Biochemist: The target is magnesium-dependent phosphatase-1 from Pyrobaculum: MLIALDLDGTVWDHHDISSLYPPFKRVSPLKIQDNRGAEVTLRKHVRDFLQWARNSGHIITTLSWNDFQVAYQALRAFEIDAYFHYLVIEPHPRKDKMLYYLLRRIKAERGVEIKPQDIVYIDDRDIHIREIWENIGPVRFIQFGIDVKCFLEIIPLLSA

The starting design is an 89-residue minibinder: MPERYLEGLSEEDRRVYRELYREAARELRERYPELSPERSPNGFVVYARYLAVELLGMSSEEEVENFLRTGKLTESQRRELLRKIRRRR

What is the site like?

Structural biologist: It is mostly loops, with nonpolar surfaces at the target's Trp65, Pro91, Pro93 and Ile127 among charged residues such as Asp16 and Asp67. All structures and binding outcomes here are computed, not measured.

Biochemist: What's the outcome of the binder replacements Leu28Ile and Asn42Gln?

Structural biologist: A predicted reduction in binding. Leu28, in helix 1, rests against the target's Trp65 and Pro93, while Asn42, in helix 2, hydrogen-bonds to its Asp16 and Ser18. The variant has no reliable pose, and either replacement could disturb the fit.

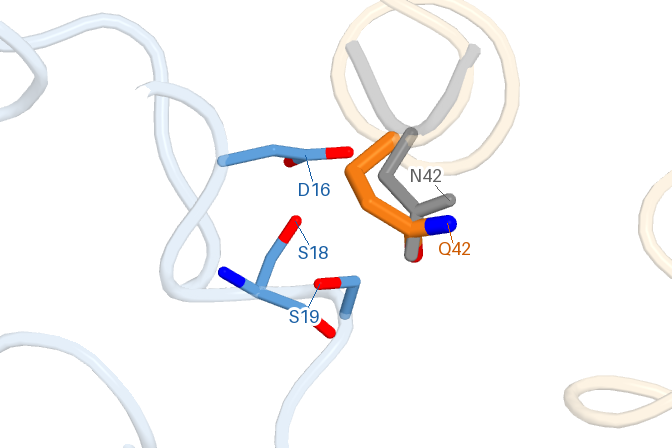
Asn42Gln overlaid on the earlier pose, with the old side chain gray, the new one orange, and target Asp16, Ser18 and Ser19 blue. Here and below, any dashes link polar atoms that lie close in one sampled model; the text follows the consensus of the predictions, so the two can differ.

Biochemist: Where does Glu34Trp stand?

Structural biologist: Far behind the starting design, as modelled. The loop glutamate lies against the target's Ile127. With tryptophan no convincing complex emerges, perhaps because the ring is too bulky there.

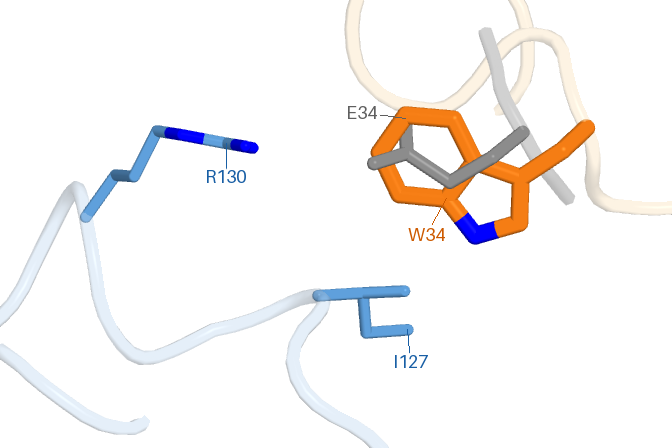
Glu34Trp overlaid on the earlier pose, beside target Ile127 and Arg130.

Biochemist: What is the net effect of Arg18Glu with Val46Ile?

Structural biologist: A predicted gain, and both carry forward. Position 18, in helix 1, makes no lasting contact either way. In helix 2, isoleucine keeps valine's packing against the target's Asp67 and Pro91 and also reaches Asn66. Its extra carbon may fill space, although the replacements aren't tested separately.

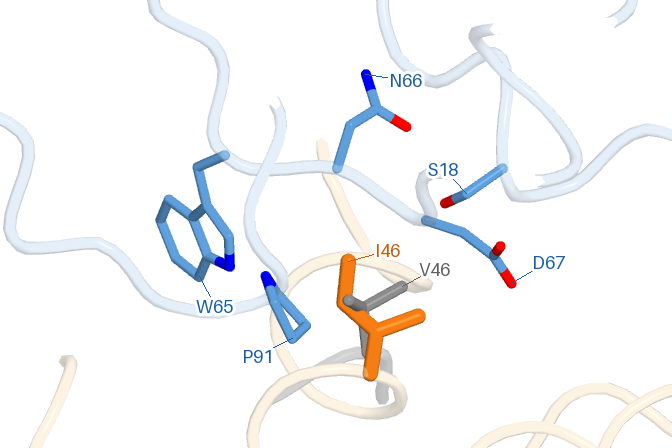
Val46Ile with target Asn66, Asp67 and Pro91.

Biochemist: Is Glu3Ser with Tyr50Ile a gain or a loss?

Structural biologist: A large predicted loss, with no dependable pose. Loop residue Glu3 only grazes the target's Tyr21, whereas Tyr50, in helix 2, sits against its Pro91 and His92. Losing that ring is a plausible but unproven cause.

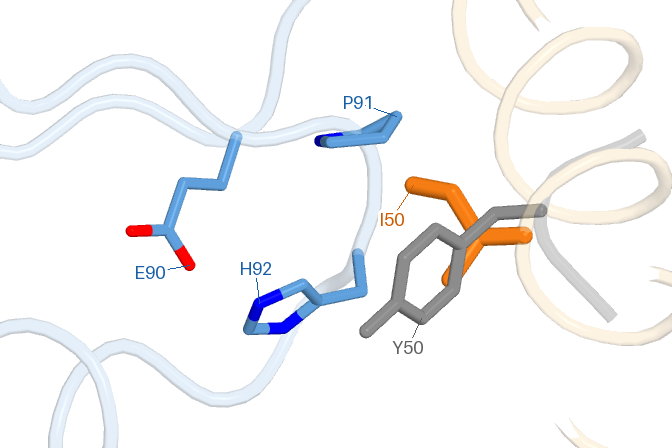
Tyr50Ile overlaid on the earlier pose, near target Glu90, Pro91 and His92.

Biochemist: What comes of Arg4Phe with Gly43Asp?

Structural biologist: A steep reduction in computed binding, and the placement becomes uncertain. Loop residue Arg4 hydrogen-bonds to the target backbone at Ser18 and Leu20, which a phenyl ring cannot do. Gly43, in helix 2, skims the target's Asp16 and Trp65, so aspartate there might be repelled.

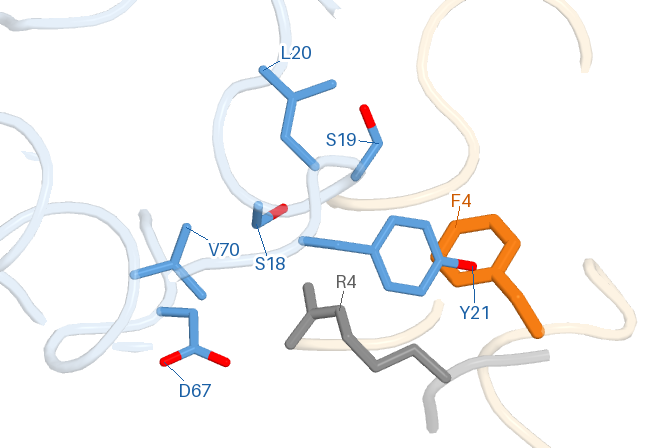
Arg4Phe overlaid on the earlier pose, near target Ser18, Leu20 and Tyr21.

Biochemist: Where does Glu54Gln stand against the best design so far?

Structural biologist: About level in the predictions, so it isn't kept. Neither side chain at this helix 2 position steadily touches the target, though Arg4 loses its bond to target Ser18.

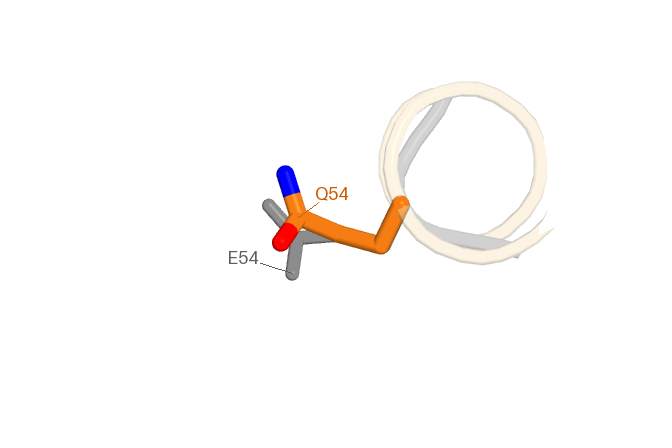
Glu54Gln, with no target residue close enough to draw.

Biochemist: What is the net effect of Arg4Tyr with Gly43Ile?

Structural biologist: A modelled gain, and both are adopted. Tyr4 keeps the bond to target Leu20 and contact with Tyr21, loses the Ser18 bond and adds packing against Pro22. Ile43 lays a hydrophobic side chain on the target's Trp65, which glycine hardly reaches. This variant alone can't divide the credit.

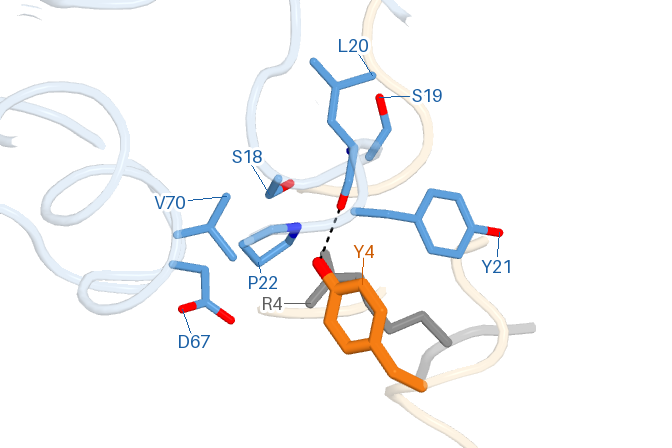
Arg4Tyr with target Ser18, Leu20, Tyr21 and Pro22.

Biochemist: Is Arg31Asp a gain or a loss?

Structural biologist: A heavy predicted loss, leaving no trustworthy pose. Arg31, in helix 1, is near the target's like-charged Arg94, so that contact doesn't explain it. In the starting design it forms a salt bridge with target Glu131, which aspartate might repel.

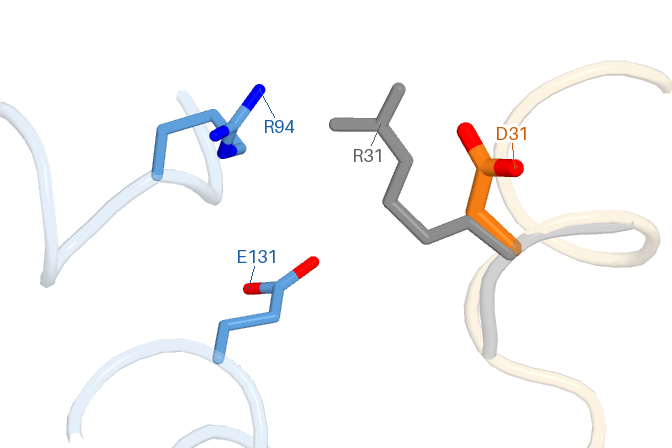
Arg31Asp with target Arg94 and Glu131.

Biochemist: What's the outcome of Asn42Gly?

Structural biologist: A predicted improvement, which carries forward. Glycine gives up asparagine's contacts with the target's Ser18 and Ser19 but keeps the backbone bond to Asp16, and the binder's Tyr32 now meets target His128. Removing the side chain may let the binder settle more comfortably.

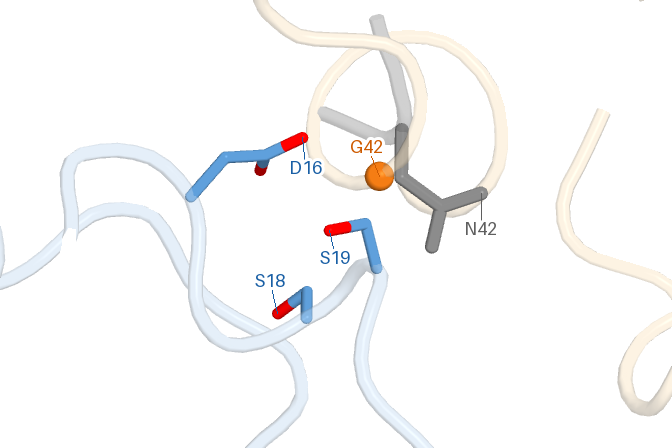
Asn42Gly with target Asp16, Ser18 and Ser19.

Biochemist: Where does Tyr50Ser stand?

Structural biologist: Behind the best design so far, as computed. Serine still touches the target's Pro91 but loses His92, suggesting that the ring's reach and broad face matter.

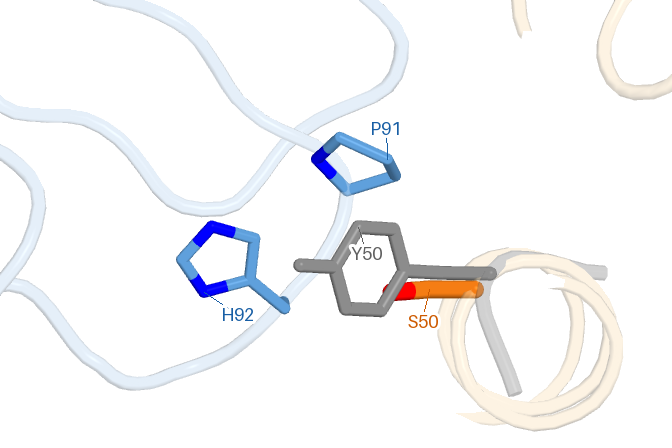
Tyr50Ser with target Pro91 and His92.

Biochemist: What is the net effect of Leu35Val with Tyr47Lys?

Structural biologist: A large expected loss, without a credible pose. Loop residue Leu35 contacts the target's Trp65 and Ile127, and Tyr47, in helix 2, covers its His92 and Pro93. Valine may fall short, and lysine may bring charge onto a surface better suited to a ring.

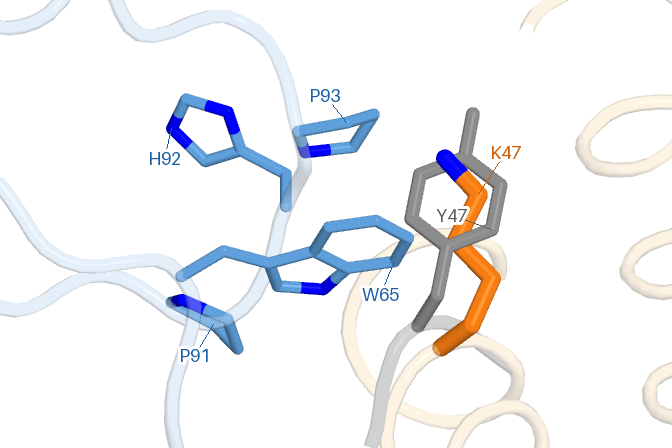
Tyr47Lys overlaid on the earlier pose, near target Trp65, His92 and Pro93.

Biochemist: Is Ser40Asn with Ile43Gly a gain or a loss?

Structural biologist: A loss, by prediction. Loop residue Ser40 touches the target's Asp16, while asparagine hydrogen-bonds to its His15 and Arg125. Gly43 makes backbone bonds to target Asp16 and Trp65 but lacks isoleucine's packing, which the added bonds apparently don't make up for.

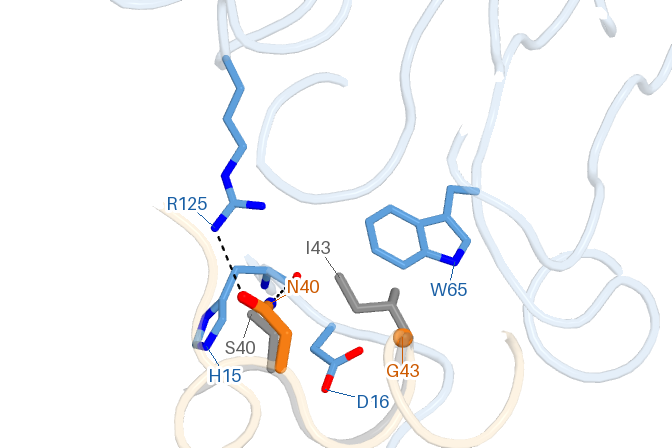
Ile43Gly and Ser40Asn with target His15, Asp16, Trp65 and Arg125.

Biochemist: What comes of Ser40Gln alone?

Structural biologist: No meaningful predicted shift, so serine stays. Glutamine keeps contact with target Asp16 and adds bonds to His15 and Arg125, to no evident benefit. That hints that Ile43Gly causes the previous loss.

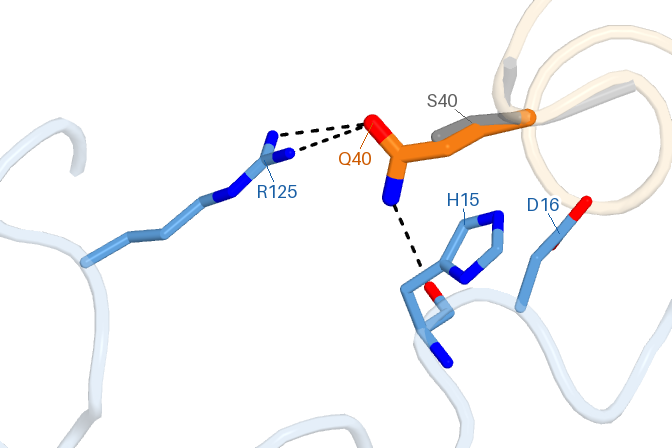
Ser40Gln with target His15, Asp16 and Arg125.

Biochemist: Where does Tyr4Arg stand?

Structural biologist: Ahead in the predictions, so arginine returns. Tyrosine at this stage bonds to the target's Ser18 backbone and touches Tyr21. Arginine does both and adds a Leu20 backbone bond, Pro22 packing and a salt bridge with target Asp67. This suggests that Gly43Ile drives the earlier joint gain.

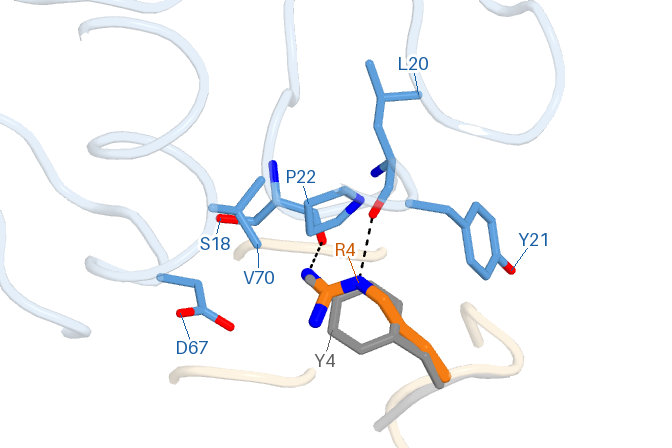
Tyr4Arg with target Ser18, Leu20, Tyr21, Pro22 and Asp67.

Biochemist: What is the net effect of Tyr47Phe?

Structural biologist: Essentially none is predicted, and tyrosine stays. Both rings lie against the target's His92 and Pro93, so the hydroxyl looks dispensable.

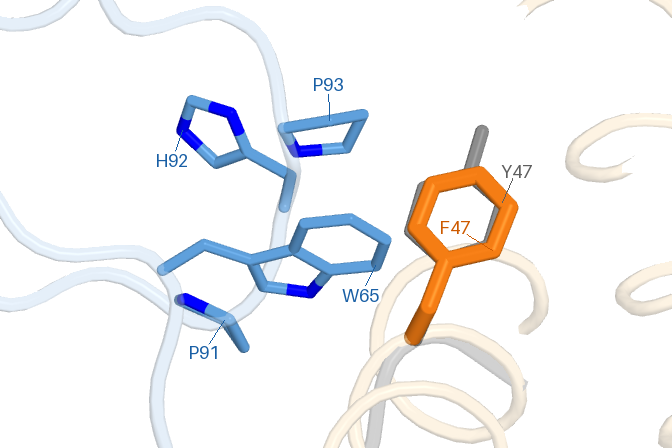
Tyr47Phe with target His92 and Pro93.

Biochemist: Is Glu65Trp a gain or a loss?

Structural biologist: A wash, as modelled, and it isn't retained. The glutamate, in the binder's helix 3, has no stable target contact. Tryptophan reaches the target's Gln69, but that contact seems to add little.

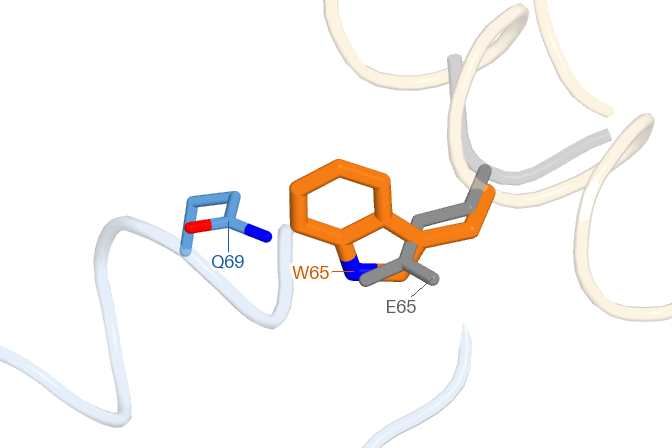
Glu65Trp with target Gln69.

Biochemist: What's the outcome of Gly42Ser with Ile43Gly?

Structural biologist: A large predicted reduction. Serine keeps the backbone bond to target Asp16, adds bonds to Asp16 and Ser19, and touches Ser18. Gly43, however, loses its backbone bonds to target Asp16 and Trp65 and the packing on that ring. The lost packing probably matters, and serine may also crowd the site.

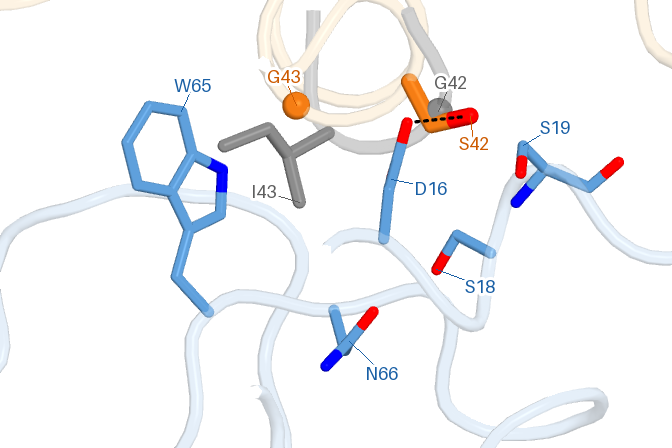
Gly42Ser and Ile43Gly with target Asp16, Ser18, Ser19 and Trp65.

Biochemist: Which design is best overall?

Structural biologist: The one carrying Arg18Glu, Asn42Gly, Gly43Ile and Val46Ile, with Arg4 restored. Its modelled interface is confident, and it is predicted to bind far better than the start: MPERYLEGLSEEDRRVYEELYREAARELRERYPELSPERSPGIFVIYARYLAVELLGMSSEEEVENFLRTGKLTESQRRELLRKIRRRR

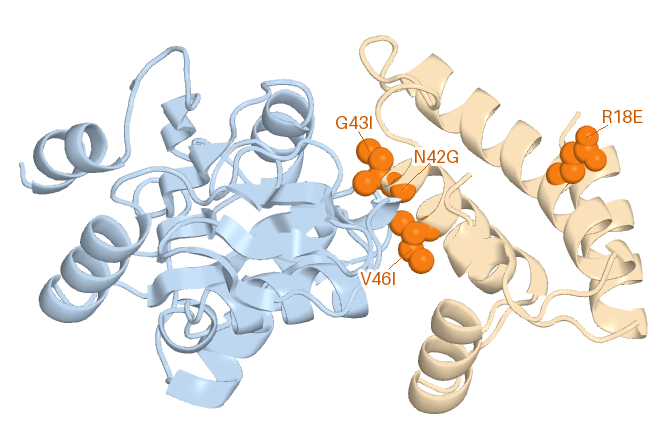
The final complex, with the target pale blue, the binder pale orange and side chains that differ from the start as orange spheres.

Biochemist: What does this target want from a binder?

Structural biologist: The predictions favor nonpolar cover for the target's Trp65, Pro91 to Pro93, and Ile127. The binder supplies it through leucines at 28 and 35, isoleucines at 43 and 46, and aromatic rings at 32, 47 and 50, although position 32 is never varied and several others change only in pairs. They also favor glycine at binder position 42, against target Asp16, and arginine at position 4, linking the target's backbone and Asp67.

On the binder, they disfavor aspartate at 31, tryptophan at 34 and losing the ring at 50. Paired replacements also argue against glycine or aspartate at 43 and lysine at 47. Extra hydrogen bonds from positions 40 and 42 bring no predicted gain in these variants, so close fit appears to matter more there than added polar contacts.